Fitting a nanobody to a plasmid activator protein

A surface made mostly of loops poses an awkward chemical problem. This one, on the plasmid replication, integration and excision activator from Actinomycetes, mixes oily proline, leucine and aromatic side chains with polar backbone groups. A binder has to cover the former without stranding the latter away from water and hydrogen-bond partners.

The target sequence: MAIQGPIPVTYAMVFPHGCYVVGEVEPVKDFDASAGGRFVQARDKQTGELVWQVAVMDGDPTLKPAQKTVAVKILAPVQPVPPQPMPGLPFTPVEFDGVSITPYVNAAGRLAYSIKVREMHAPRQNAQPVQTASSKASAGRDAA

The starting nanobody: EVQLVESGGGLVQAGGSLRLSCVASGINISTDLLAWYRQPPGNERDWVATILHDIPKYADSVKGRFTVSRDNAKNTLYLQMNSLEPEDTATYYCWDGRFQIWGQGTLVTVSS

Co-folded model of the target and the binder:
């Protein structure tokens, strides 16, 4: 099998129920280069760009508690800034562009996926289809 | 069309209770971050409560008095308001964070 690099996918394929930032955007440590006690931020092997990470809560209602929060890696030259949060809200709704996944075998011997993205931004209004797309619902009513 | 429509507001005496409803149409809200906000007369919109999955969170001013819940079968968000105080007087709005949609609001007036 030749698939070993990032596999481009759409945002909706990964987060069909949306997702929400639940933490801070932090730099990812390069453990080998940081062995001298100095923090060295990791760079992506494919692009050479700095790697950032943010925890998001998946909107999928069928996930067990341990599966609801997932790390998303962001490849960017400067620290990404999440969308402006709503006042008082502990979560920030987000969408991602330039999404790719890399399959790997985790420490438990199971298939897992690393999620990398190029951009993080606020959800676009009326842009999210789950079971019924807004544009599909409009077009389907008119049979166009 | 996609809408959130609040109802259940009205005039109530201090110490009373009300239950607000927010009915969604055109979207399924069962997986969404949902919130209640309120706007007191002459003031800015304040966060009241939120629910995501099974986890509610509350502003300190309403904690212990208000309960947010969701009925997925009715596609409806609720706010149970107990021990109402005159300071709870406001227009109450529901909000869906996934679709970035506000309802039109329902007025709650708490008299002394």

All structures and binding effects described here came from computation rather than measurement. Residues are numbered sequentially along each chain, not by an antibody scheme. Every substitution was made in the binder, on the best design so far, called the current lead.

The first candidate, H53S, was expected to bind more weakly than the starting design. In the binder's CDR2 loop, His53 had rested against the target's Gly59. With serine, no reliable complex emerged, perhaps because so short a side chain could not replace the ring.

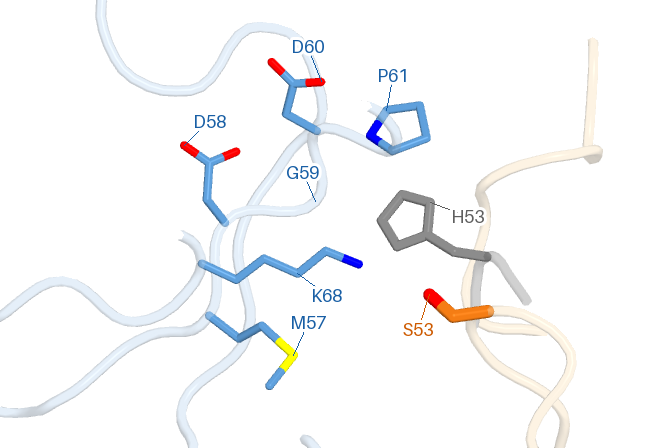
H53S near target Asp58, Gly59 and Lys68, with the old side chain gray, the new one orange and target residues blue. In every panel, a dashed line is a polar contact in that particular model; the text goes by what most predictions agree on, which may be fewer bonds.

For N28V, T31G and L33W together, the computed outcome was strongly negative, with an uncertain binding position. Within CDR1, Asn28 had made no steady contact, while Thr31 met the target's His17 and Pro61. Leu33 had hydrogen-bonded through its backbone to target Tyr20 and nestled among Tyr20, Leu89, Phe91 and Pro93. Tryptophan may have crowded that space.

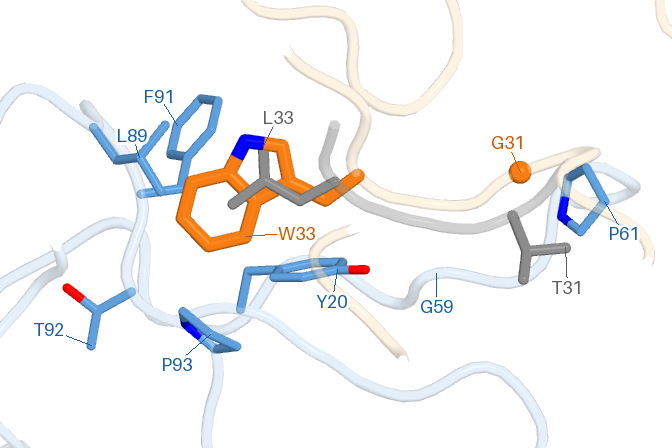
L33W and T31G near target Tyr20, Pro61 and Phe91.

The L33V form performed worse than the current lead in the prediction and could not be placed with confidence. Valine is oily too, but shorter and branched close to the backbone, so it probably fitted the target's Tyr20 and Phe91 less well than leucine.

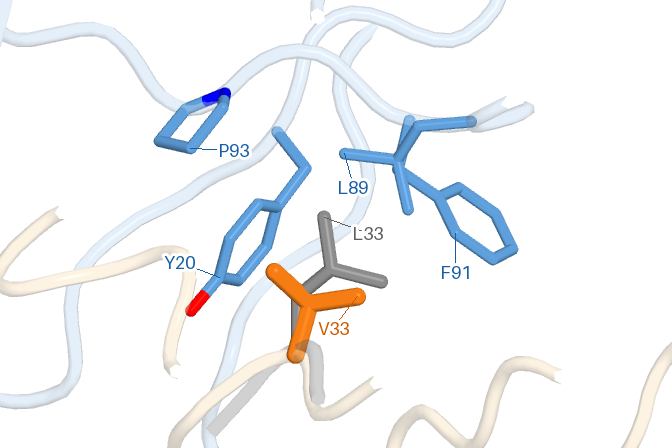
L33V beside target Tyr20, Leu89, Phe91 and Pro93.

Next came N28I, predicted to leave binding about the same. Neither side chain held a steady contact. The binder shifted, bringing its Trp47, His53 and Lys57 against target Pro90, Asp60 and Phe91 respectively, but without net benefit, and Asn28 stayed.

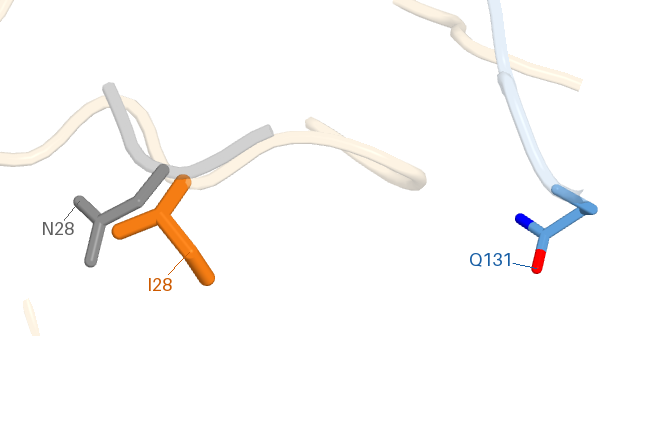
N28I with target Gln131.

A candidate carrying T50V, L52F and R98L was expected to bind more weakly. Thr50 had touched the target's Leu89 and Pro90, and Leu52 its Tyr20 and Phe91. In CDR3, Arg98 had lain against target His17 and hydrogen-bonded to the Pro16 backbone, a bond leucine's side chain cannot make. No dependable complex was found to separate their effects.

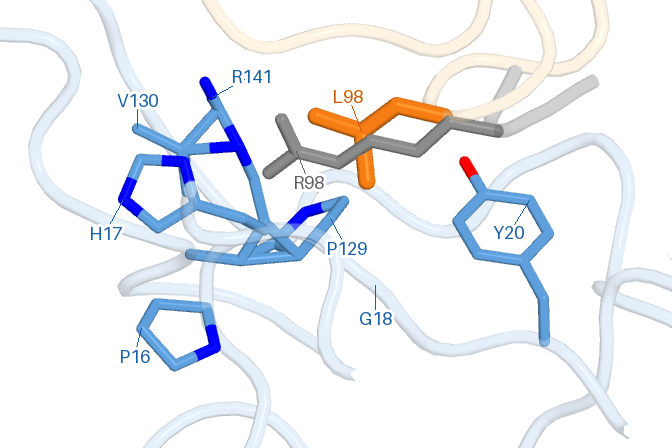
R98L near target Pro16, His17 and Gly18.

R98V alone came out strongly negative for computed binding, again without a trustworthy placement. Valine lacks both arginine's reach and its hydrogen-bond donors, so losing the link to the target's Pro16 backbone was a plausible cost.

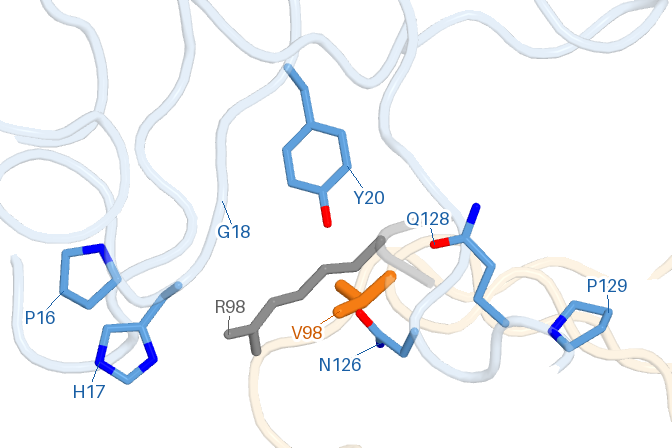
R98V near target Pro16, His17 and Tyr20.

With G97L and Q100L, the nanobody performed far worse in the model and found no convincing position. In CDR3, Gly97 had only grazed the target's Pro93 and Pro123, while Gln100 leaned on Pro123. Replacing glycine adds bulk and restricts the backbone, either of which might have disturbed the loop.

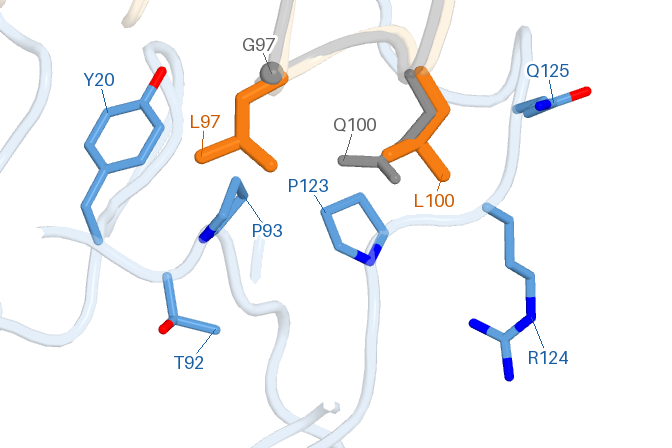
Q100L and G97L laid onto the earlier design's pose, near target Pro93, Pro123 and Gln125.

For T31S, the prediction was enhanced binding. Serine kept threonine's contacts with target His17 and Pro61 and added a hydrogen bond to His17, perhaps because its hydroxyl turned more freely without the neighboring methyl. Binder Trp47, Thr50 and Ile55 also gained contacts with target Pro90, Phe91 and Met57 respectively. This became the current lead.

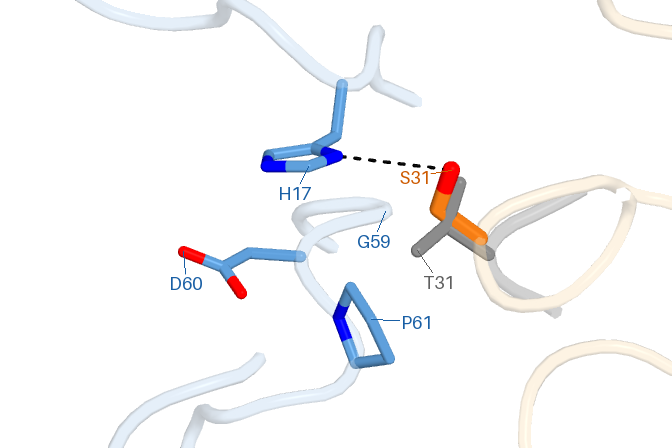
T31S near target His17 and Pro61, with the old binder laid onto the new pose.

The combination of H53F, K57E and Q100R was expected to bind far more weakly, and its placement was unreliable. His53 had been touching the target's Met57, Gly59 and Lys68 and hydrogen-bonding to the Asp58 backbone, which a phenyl ring cannot do. Binder Lys57 had lain along target Pro90 and Phe91, and Gln100 had hydrogen-bonded to target Gln125. Any of these changes could have mattered.

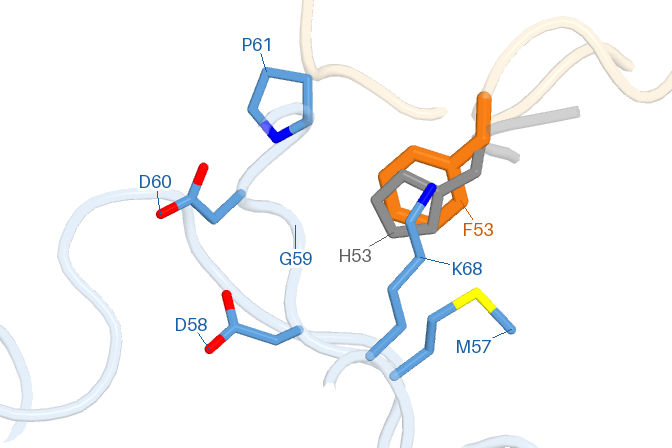
H53F among target Met57, Asp58, Gly59 and Lys68.

The computed result for D32H, L33N and Q100L was also strongly negative, with no credible complex. Asp32 had only brushed the target's Tyr20, and leucine at 100 could not keep the hydrogen bond to target Gln125. Asparagine at 33 put a polar amide where leucine had met oily neighbors, a likely mismatch.

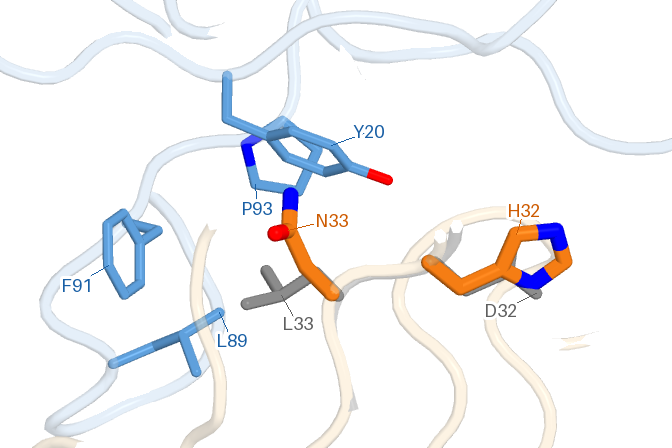
L33N and D32H laid onto the earlier design's pose, near target Tyr20, Leu89 and Phe91.

A35F performed far worse than the current lead in the prediction. The binder's Ala35 had made only glancing contact with target Leu89, but that need not mean there was room to spare. The variant could not be docked confidently, and the ring may simply have been too large.

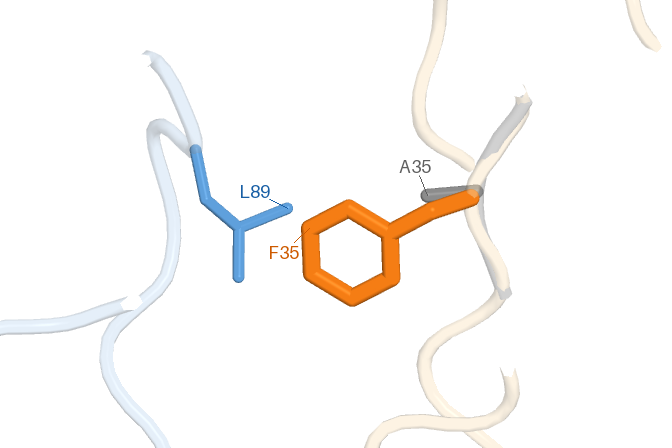
A35F laid onto the earlier design's pose, beside target Leu89.

Then came S30T, L33W and G97Q, predicted to reduce binding sharply. Ser30 had skimmed the target's Pro61, and Gly97 its Pro93. With no settled complex, the cause remained open, though this candidate again enlarged both position 33 and position 97.

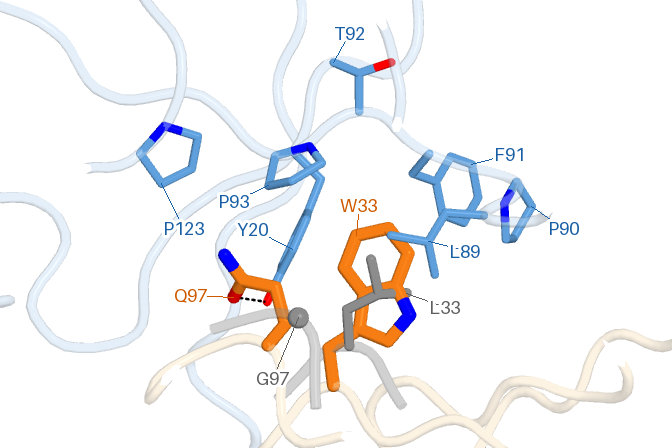
L33W and G97Q near target Tyr20, Phe91 and Pro93.

The variant with D32H, D54E and Q100L was expected to bind more tightly, and became the current lead. His32 still just brushed target Tyr20, and position 54 still had no steady partner. Leu100 traded the hydrogen bond to target Gln125 for nonpolar contact with Pro123 and Gln125. Binder Arg98 gained a bond to the target's His17 backbone and contact with Gly18, while Thr50 lost touch with target Leu89. D32H and Q100L had fared badly alongside L33N, which cast further suspicion on that asparagine.

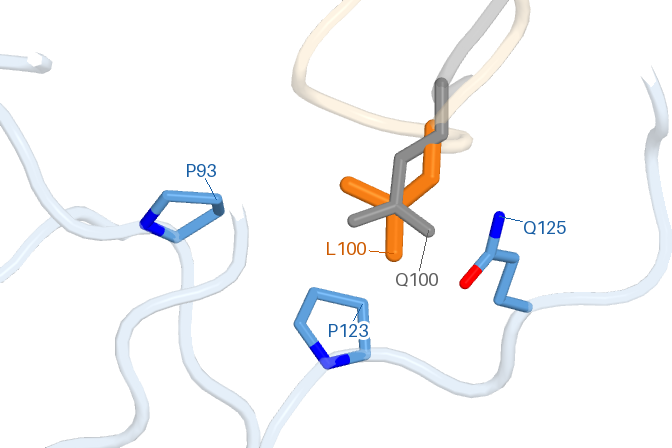
Q100L beside target Pro93, Pro123 and Gln125.

T50D, G97A and L100I were computed to be strongly negative together, leaving the binding position in doubt. Aspartate put a charge where Thr50 had met the target's Pro90 and Phe91, alanine added a methyl near its Tyr20 and Pro93, and isoleucine reshaped the contact with its Pro123. Burying the charge may have been costly, but no effect was isolated.

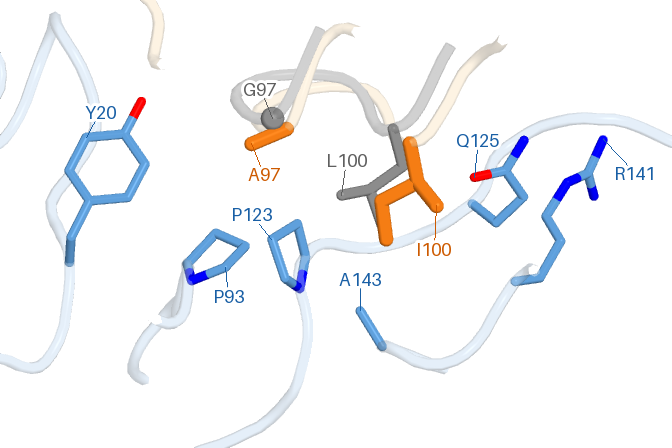
L100I and G97A near target Tyr20, Pro93 and Pro123.

The L33I and L100F form performed far worse in the model. Ile33 touched the target's Tyr20, Leu89 and Phe91 but lacked leucine's backbone hydrogen bond to Tyr20. Phe100 kept target Pro123 and exchanged Gln125 for Pro85, while binder Arg98 lost its bond to the Pro16 backbone. The added oily contacts apparently did not repay the lost hydrogen bonds.

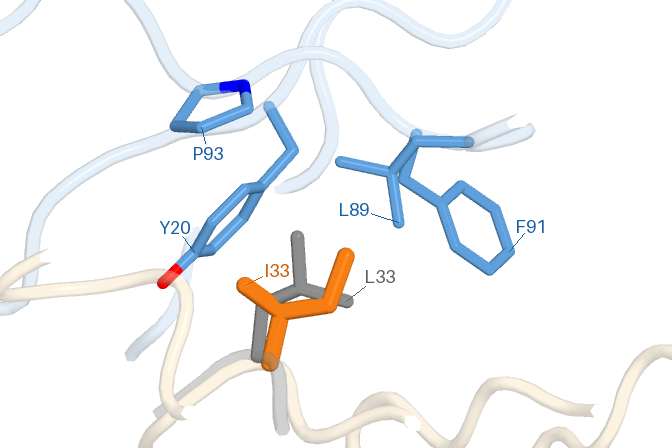
L33I among target Tyr20, Leu89, Phe91 and Pro93.

For T50M, R98L and I101W, the prediction was enhanced binding, and all three entered the current lead. Met50 reached the target's Leu89 as well as Pro90 and Phe91, a sensible match for a flexible, oily side chain. Leu98 gave up arginine's backbone bonds and only grazed the target, while Trp101, like isoleucine before it, just brushed target Ala127. The binder shifted, and its Ser31 left target Pro61. Methionine may have outweighed the losses, but the contacts did not fully explain the gain.

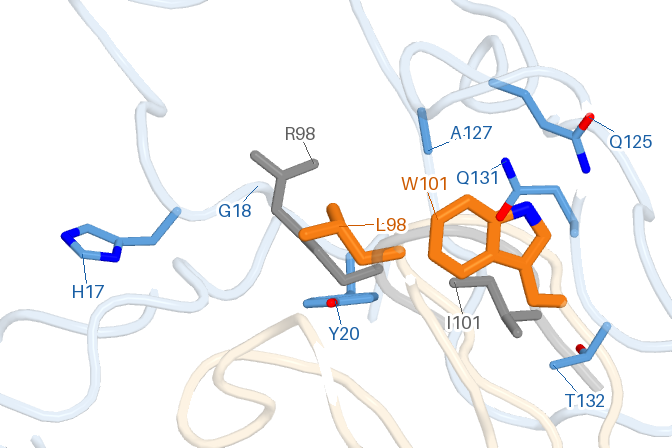
R98L and I101W near target His17, Gly18, Gln125 and Ala127.

P56E with L98R was expected to bind more tightly than that lead, and both were kept. Position 56 had no steady contact before or after. The restored Arg98 hydrogen-bonded to the target's Pro16 backbone and lay against His17 and Gly18. Binder Ser31 regained target Pro61, and Leu100 reached target Pro93. Arginine was the more obvious contributor, though an indirect effect of Glu56 could not be excluded.

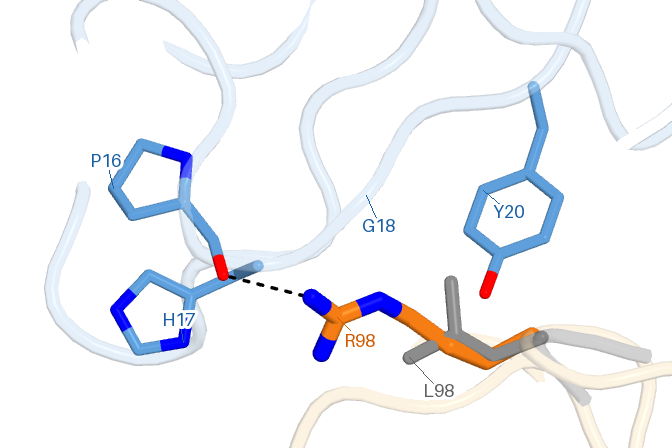
L98R beside target Pro16, His17, Gly18 and Tyr20.

That candidate was the best overall, predicted to bind far better than the starting nanobody through a confidently modelled interface. It carried T31S, D32H, T50M, D54E, P56E, Q100L and I101W. In its final model, Glu54 formed a salt bridge with target Lys68, and Trp101 lay against target Gln125, Gln128 and Pro129 while hydrogen-bonding to the Ala127 backbone. Neither interaction had been evident when those substitutions arrived.

The final sequence: EVQLVESGGGLVQAGGSLRLSCVASGINISSHLLAWYRQPPGNERDWVAMILHEIEKYADSVKGRFTVSRDNAKNTLYLQMNSLEPEDTATYYCWDGRFLWWGQGTLVTVSS

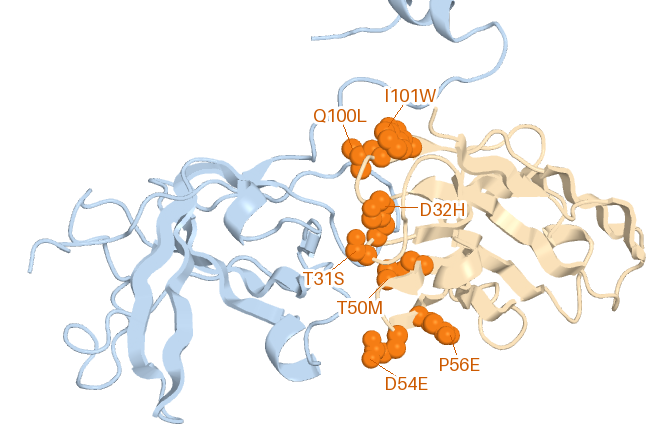
The final complex, with the target pale blue, the binder pale orange and side chains that differ from the start as orange spheres.

For this target, the predictions favor a closely fitted nonpolar center. Leucine at binder position 33 sits against the target's Tyr20, Leu89 and Phe91, with its backbone bonded to Tyr20. The binder's Tyr37, Trp47, Met50, Leu52 and Trp95 help cover the target stretch from Met86 to Phe91, while Leu100 and Trp101 extend the interface toward target Pro123 and Pro129. Around that center, the models favor well-placed polar groups: a small hydroxyl at 31 by target His17, histidine at 53 for the Asp58 backbone, and arginine at 98 for the Pro16 backbone.

They argue against shortening the side chain at binder position 53, or putting valine at 33 or 98 or a bulky ring at 35. On weaker evidence, from combined substitutions, they also disfavor other replacements for Leu33, any side chain at Gly97 and a negative charge at 50. Added oily bulk looked useful only where its shape suited the site.